The target is an ArnR1-like winged helix-turn-helix domain-containing protein from the TACK group.

Target sequence: MTLLKSHIRILKELVNKGEKGVTASKLVSKREYRVKVIKFLESEGLVKVSYSGGGMRVYATERAKKLLERIEKERPELLVNS

Starting minibinder sequence: MSKKKKKKLLKIKKKIKKIFEKIKKTISKEVKFYLFALLHNAEKVIEGENVDEAIDNIKEIFKLLKDKKGKHFKEIRKLIKKFLKIAQ

Modelled complex:
């Protein structure tokens, strides 16, 4: 599995927001790409999605938090452009 | 970025999109996602939104496509190189 810089930026924002989560439209503005990228991250176990508020709200998983910690230690250059 | 460069980049993106539409039904879901991401990030470069991040994403997608065989992927990689040369 290879994460693009945009995926890492999304995960950073989600981890930062914690239990509040982030609406999917705020993470990715273009609807067609939004669905595909969120489904990709969900399939990798990196996000969870809730529809209870009438829209798609996205949360980081514990797996995402651990992945970002590993990236910070081993590939910090991937976090610079966020 | 000049209007002339934007026009060239848009033409390259359109060529990539045409190839994507031709092969979309025959490629894996993973490759399809990366080609969709390629077009999305190319659009970001042209619009001037998150350009540095978009360029980095395009470079990573190029690496992921290096092992794909056939005339269509060869042309896509050629178009990516041309896109990056103009955008940078």
């Amino acid at each position: 599995m290879t994460l693009l810089k945009s995926h890492i930026r999304i995960l950073k924002e989600l981890v930062n927001k914690g239990e509040k989560g982030v609406t999917a439209s705020k993470l990715v503005s273009k609807r067609e790409y939004r669905v595909k990228v969120i489904k990709f991250l969900e399939s990798e176990g990196l996000v969870k999605v809730s529809y209870s508020g009438g829209g798609m709200r996205v949360y980081a998983t514990e797996r995402a938090k651990k992945l970002l910690e590993r990236i910070e230690k081993e590939r910090p250059e991937l976090l610079v452009n966020s | 970025m000049s209007k002339k460069k934007k026009k060239k980049l848009l033409k390259i993106k359109k060529k990539i999109k045409k190839i994507f539409e031709k092969i979309k039904k025959t490629i894996s879901k993973e490759v399809k996602f990366y080609l969709f991401a390629l077009l999305h990030n190319a659009e970001k470069v042209i619009e001037g939104e998150n350009v540095d991040e978009a360029i980095d994403n395009i470079k990573e997608i190029f690496k992921l496509l290096k092992d794909k065989k056939g005339k269509h992927f060869k042309e896509i990689r050629k178009l990516i190189k041309k896109f990056l040369k103009i955008a940078q």

All structures and effects on binding described here are computed, not measured.

## Glu30Arg

What happens when Glu30Arg reverses a charge in the binder's second helix? The mutant scores below the template, meaning the best design so far, here the starting sequence. Glu30 has no steady contact with the target, and the arginine mutant cannot be placed reliably, so contacts do not explain the loss. The template changes only when a mutant scores above it.

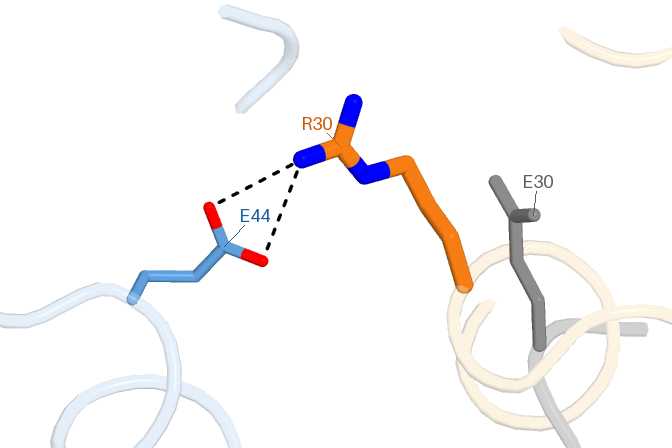
Glu30Arg is shown with target Glu44, with the old side chain gray, the new one orange and the target blue, as in all close-ups. The close-ups each come from a single predicted structure, whose polar contacts are dashed; the discussion ignores those that don't recur across predictions.

## Phe33Val

How does the smaller side chain of Phe33Val fare in helix 2? It is expected to reduce affinity sharply. Binder Phe33 rests against target His7, Lys36, Val37 and Phe40, and with valine no dependable complex emerges. Valine is also hydrophobic, but probably too short to span the patch that the ring covers.

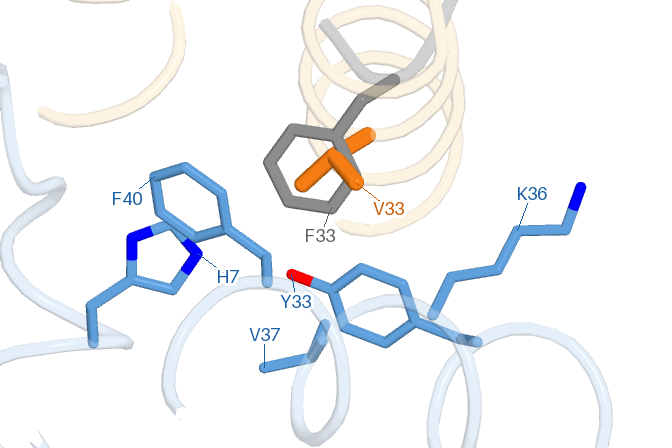
Phe33Val is shown with target His7, Tyr33, Lys36, Val37 and Phe40.

## Glu53Asp

What does Glu53Asp do by shortening an acid in helix 3? The modelled interaction gets weaker. Binder Glu53 lies against target Lys5, Ser6 and Arg9, forming a salt bridge with the arginine. The mutant's placement is uncertain, but aspartate keeps the charge, which suggests that reach matters here.

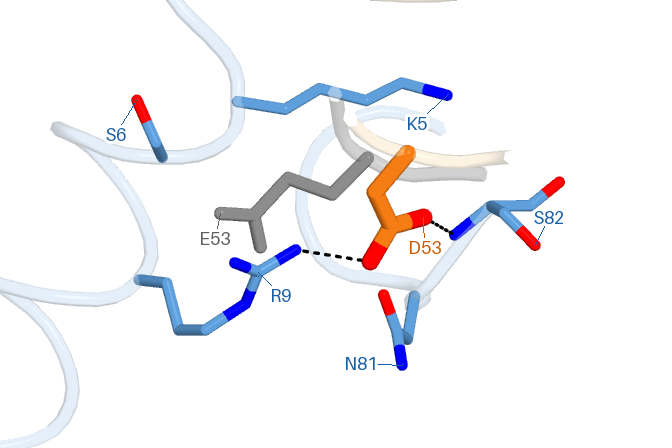
Glu53Asp is shown with target Lys5, Ser6, Arg9, Asn81 and Ser82.

## Ala37His

How does helix 2 respond when Ala37His puts a ring in place of a methyl group? The replacement is computed to be highly unfavorable. Binder Ala37 sits against target Tyr33, whereas the histidine mutant has no well-defined binding position. Alanine may allow a close approach that a larger side chain blocks.

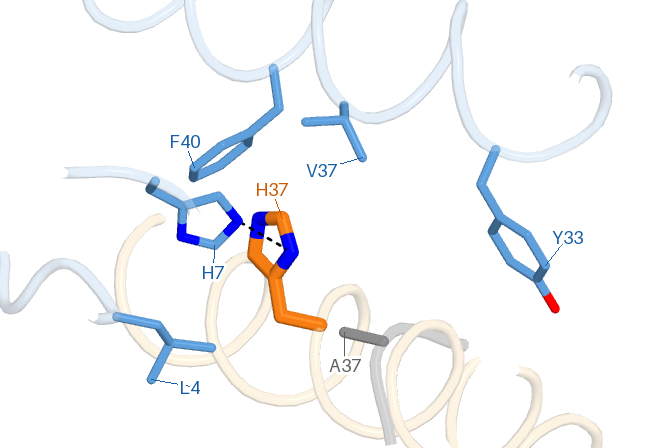
Ala37His is shown with target Leu4, His7, Tyr33, Val37 and Phe40.

## Ala37Tyr

And what of a different ring at that site, Ala37Tyr? This mutant scores far below the template. Tyrosine could in principle stack with target Tyr33, which the alanine touches, but no reliable arrangement is predicted. Both results point to a shortage of room at binder position 37.

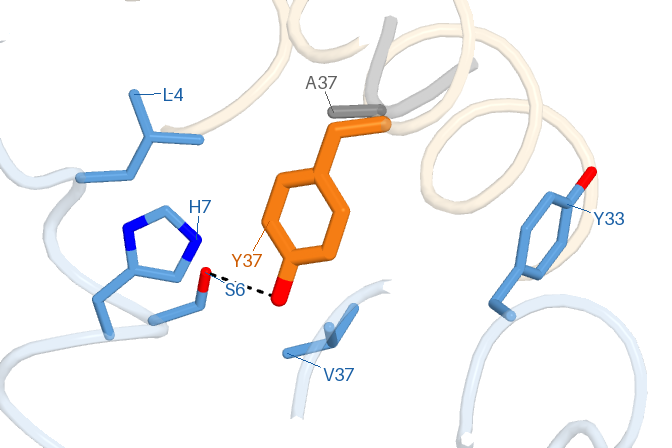
Ala37Tyr is shown with target Leu4, Ser6, His7, Tyr33 and Val37.

## His40Ile

What follows when His40Ile brings a branched hydrocarbon into helix 2? It is expected to reduce affinity. Binder His40 contacts target Lys30 and Tyr33, and with isoleucine the model cannot settle where the binder sits. A flat, polar ring may suit these neighbors, both of which combine a hydrophobic body with a polar tip.

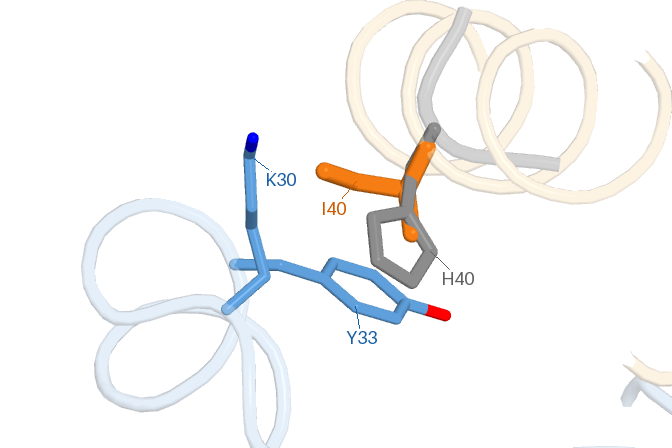
His40Ile is shown with target Lys30 and Tyr33.

## Phe36Asp

How does trading a ring for an acid in helix 2, Phe36Asp, play out? The modelled interaction stays about as strong, and the template keeps Phe36. Both side chains touch target Lys36, and aspartate adds a salt bridge to it.

The binder also shifts. Its Glu60 now contacts target Lys5 and hydrogen-bonds to that residue's backbone, while its Phe33, Glu53 and Asp56 lose their packing against target Lys36, Ser6 and Lys5, respectively. The gains and losses appear to cancel.

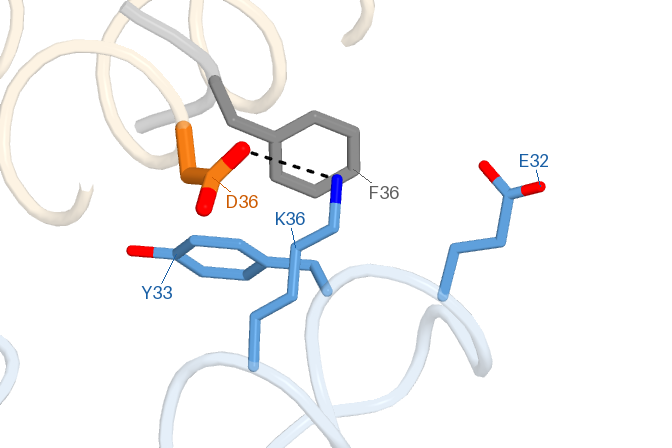
Phe36Asp is shown with target Glu32, Tyr33 and Lys36.

## Leu64Gln

What is the effect of Leu64Gln, which makes a site in helix 3 polar? The replacement is computed to be unfavorable. Binder Leu64 leans on target Thr2, while the glutamine mutant yields no trustworthy complex. An amide is plausibly a poorer partner than leucine for the nonpolar part of threonine.

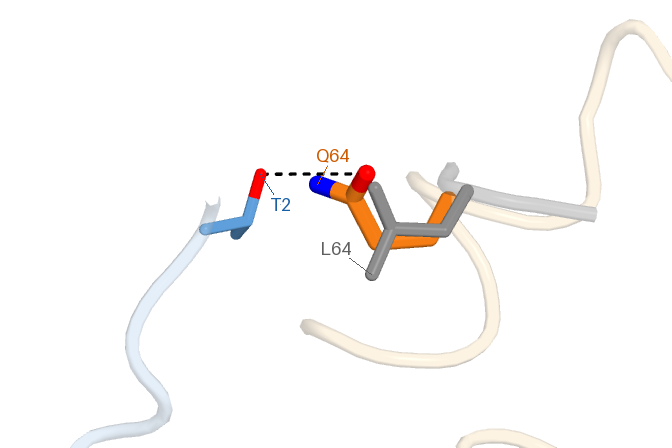
Leu64Gln is shown with target Thr2.

## Asn57Asp

What happens when Asn57Asp turns an amide into an acid in helix 3? The mutant scores far above the template and takes its place.

Binder Asn57 hydrogen-bonds to the backbone of target Lys5. Aspartate keeps that bond, adds bonds to the backbone and side chain of target Ser6, and nestles against Leu4. Elsewhere, binder Glu30 comes into contact with target Met1. Target Lys5 and Ser6 lie at the start of a helix, where backbone NH groups lack their usual partners and favor a negative charge. Aspartate probably caps this helix end better than asparagine can.

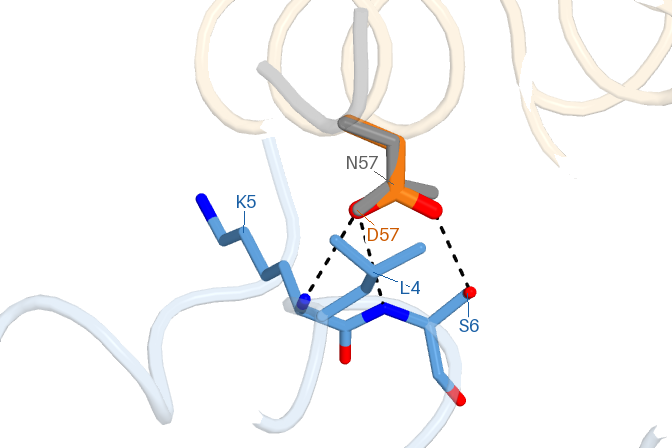
Asn57Asp is shown with target Leu4, Lys5 and Ser6.

## Asp52His

With Asp57 in place, what does Asp52His do in the same helix? It is computed to be roughly neutral and is not carried forward. Aspartate and histidine each only graze target Ser82, so the position seems too peripheral for its charge to matter much.

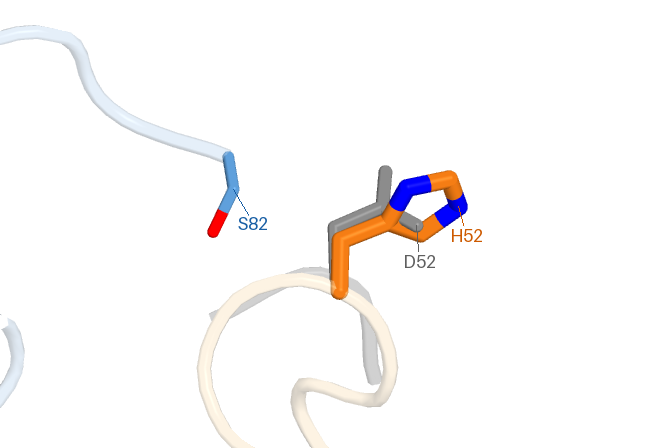
Asp52His is shown with target Ser82.

## Ile61Tyr

How does Ile61Tyr, an aromatic replacement in helix 3, compare with the template? The modelled interaction gets much weaker. Binder Ile61 makes a hydrophobic contact with target Leu4, and the tyrosine mutant cannot be positioned with confidence. Its longer, rigid side chain may crowd a spot that isoleucine fills neatly.

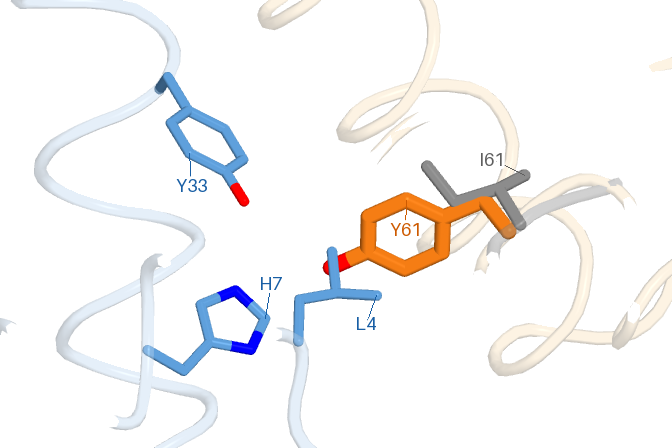
Ile61Tyr is overlaid on the template's pose, with target Leu4, His7 and Tyr33.

## Asn50Arg

What comes of Asn50Arg, in the loop between binder helices 2 and 3? It is expected to enhance affinity, and it joins Asp57 in the template. Asn50 has no lasting contact with the target, whereas arginine reaches target Arg9 and lies against it. This brings two positive charges close together, which would normally carry a cost. Arginines can stack their flat ends, however, and the added packing may outweigh the repulsion.

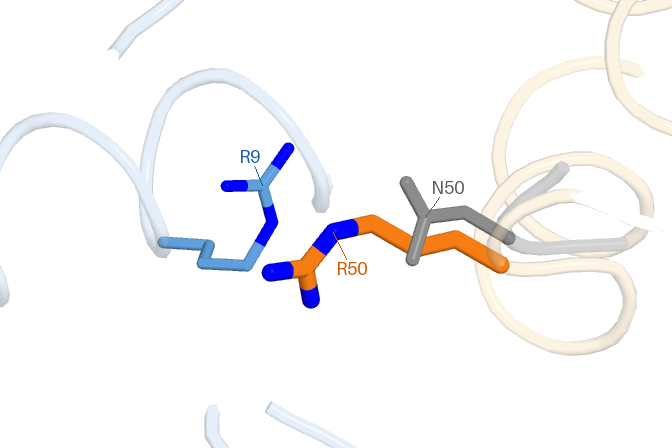
Asn50Arg is shown with target Arg9.

## Glu60Leu

What changes when Glu60Leu makes a site in helix 3 hydrophobic? The mutant scores about level with the template, so Glu60 stays. Both side chains rest against target Leu4. The carbon stem of glutamate may already supply the contact that leucine offers.

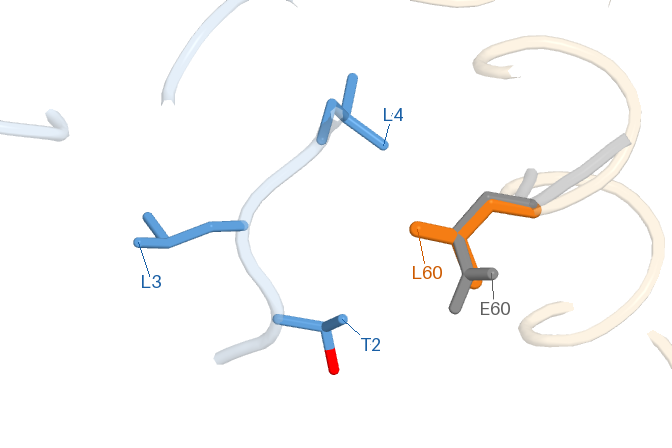
Glu60Leu is shown with target Thr2, Leu3 and Leu4.

## Lys44Met

How does removing a charge from helix 2 with Lys44Met turn out? The modelled interaction gets stronger, and Met44 enters the template alongside Arg50 and Asp57. Binder Lys44 sits near the like charge of target Arg9, whereas methionine settles against target Lys30. Relief of repulsion and the new packing could both contribute, and this mutant does not separate them.

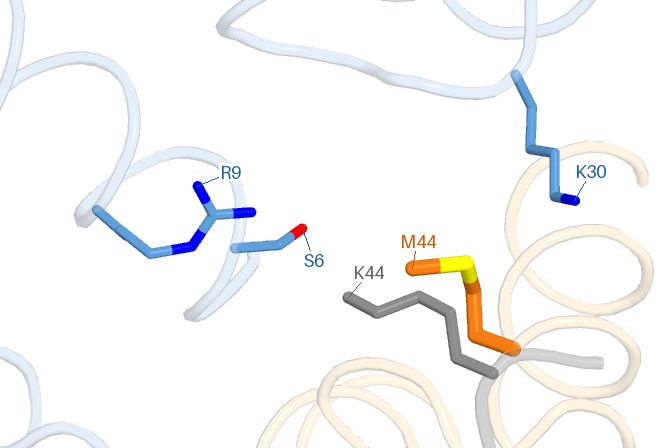
Lys44Met is shown with target Ser6, Arg9 and Lys30.

## His40Arg

What does the long, basic side chain of His40Arg do in helix 2? It is computed to be unfavorable. Arginine keeps histidine's contact with target Tyr33 and forms a salt bridge with target Glu32, but gives up Lys30. Binder Phe33 gains target Met1 and loses Val37, and binder Glu60 parts from target Thr2. The new salt bridge apparently does not repay the disturbed packing.

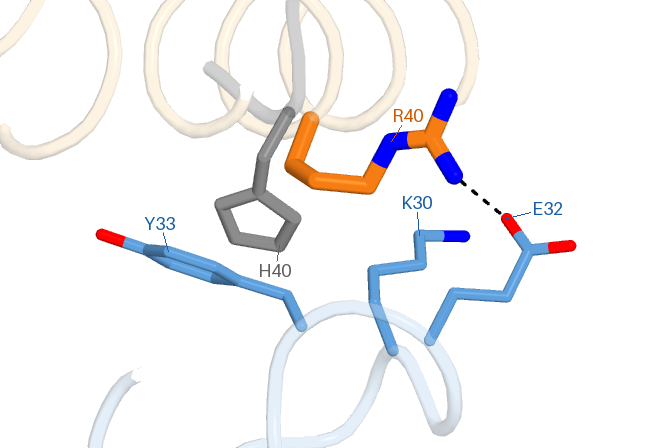
His40Arg is shown with target Lys30, Glu32 and Tyr33.

## His40Phe

How does exchanging one ring for another, His40Phe, work out? It is expected to reduce affinity greatly. Phenylalanine touches target Lys30 and Tyr33 just as histidine does, so the local contacts do not explain the drop. Binder Phe33 gains target Met1, but binder Tyr34 and Glu60 lose target Leu4 and Thr2, respectively, and binder Glu49 loses its hydrogen bond to target Ser29. Taken together, the isoleucine, arginine and phenylalanine mutants suggest that histidine's compact, polar ring helps seat the binder.

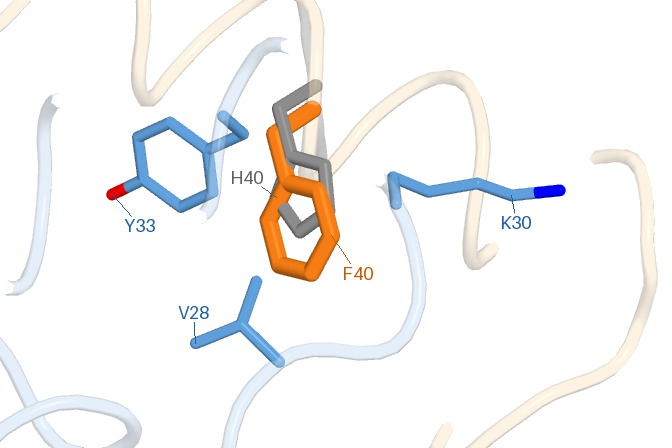
His40Phe is shown with target Val28, Lys30 and Tyr33.

## Asp52Glu

What results from lengthening an acid in helix 3 with Asp52Glu? Predicted affinity is essentially unchanged, and the template retains Asp52. In this template the aspartate rests against target Ser82, while glutamate finds no steady partner. As with the histidine mutant at this site, that contact seems to count for little.

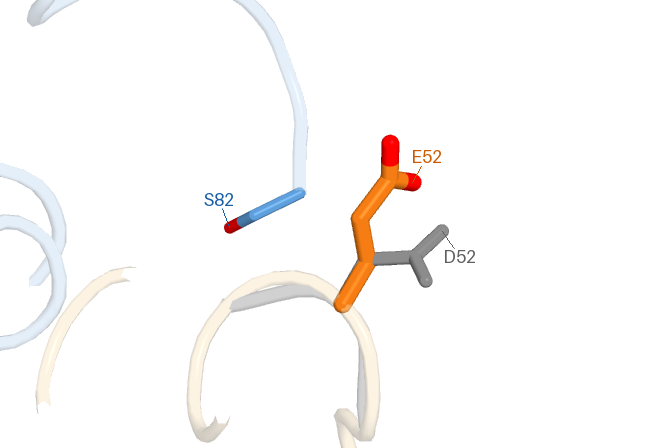
Asp52Glu is shown with target Ser82.

## Arg50Gln

How does the binder's loop respond to Arg50Gln? The mutant scores below the template, so Arg50 stays. Glutamine removes the like charge beside target Arg9, but only brushes that residue where arginine lies firmly against it. Asparagine and glutamine both fall short here, supporting the inference that arginine's reach and packing are worth the electrostatic cost.

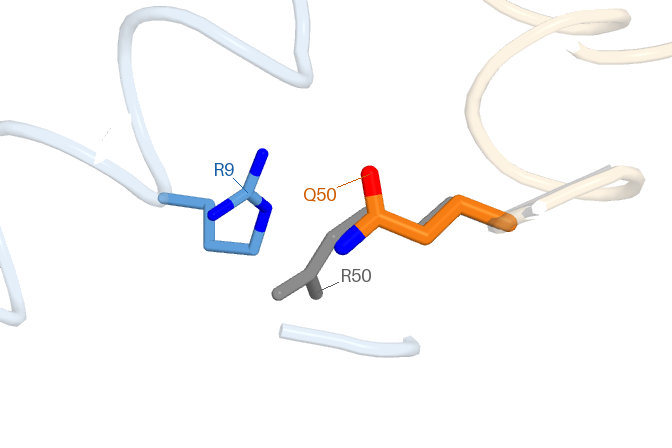
Arg50Gln is shown with target Arg9.

## The resulting design

The best design carries Lys44Met/Asn50Arg/Asn57Asp. It scores far above the starting binder, and its interface is predicted with confidence.

Final sequence: MSKKKKKKLLKIKKKIKKIFEKIKKTISKEVKFYLFALLHNAEMVIEGERVDEAIDDIKEIFKLLKDKKGKHFKEIRKLIKKFLKIAQ

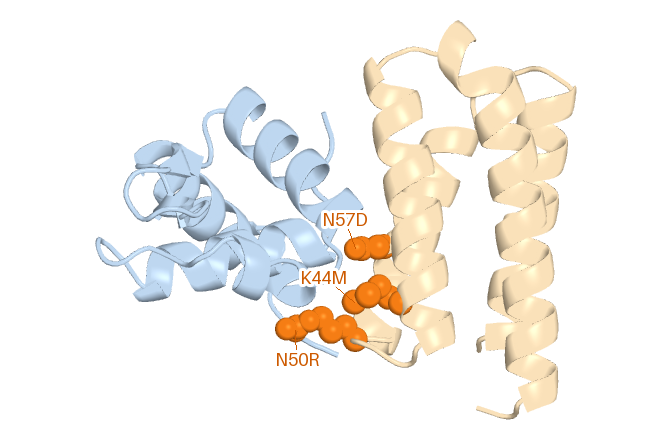
The whole final complex is shown with the target pale blue, the binder pale orange and the side chains changed by Lys44Met/Asn50Arg/Asn57Asp as orange spheres.

## What this target wants from a binder

The predictions favor acids facing the target helix that begins at Lys5. Binder Asp57, the source of the largest computed gain, hydrogen-bonds to the start of that helix. Binder Asp56 pairs with target Lys5, and binder Glu53 with target Arg9, where the longer acid is preferred. On helix 2, binder Glu43 and Glu47 form salt bridges with target Lys30, although neither they nor Asp56 are tested by replacement.

The modelled packing favors a particular size or character at each binder site: a large aromatic ring at 33, a small side chain at 37, histidine at 40, and aliphatic residues at 61 and 64, against target Leu4 and Thr2. It also prefers neutral methionine to lysine at 44, and arginine at 50, long enough to lie against target Arg9. Binder positions 36, 52 and 60 tolerate the replacements tried.

The predictions argue against shrinking binder Phe33 or Glu53, placing bulky rings at 37 or 61, replacing His40, or putting glutamine at 50 or 64 or arginine at 30. They also caution against judging by charge alone: a new salt bridge brings no computed gain in the mutants that lose packing elsewhere, while a like charge that packs well can be favored.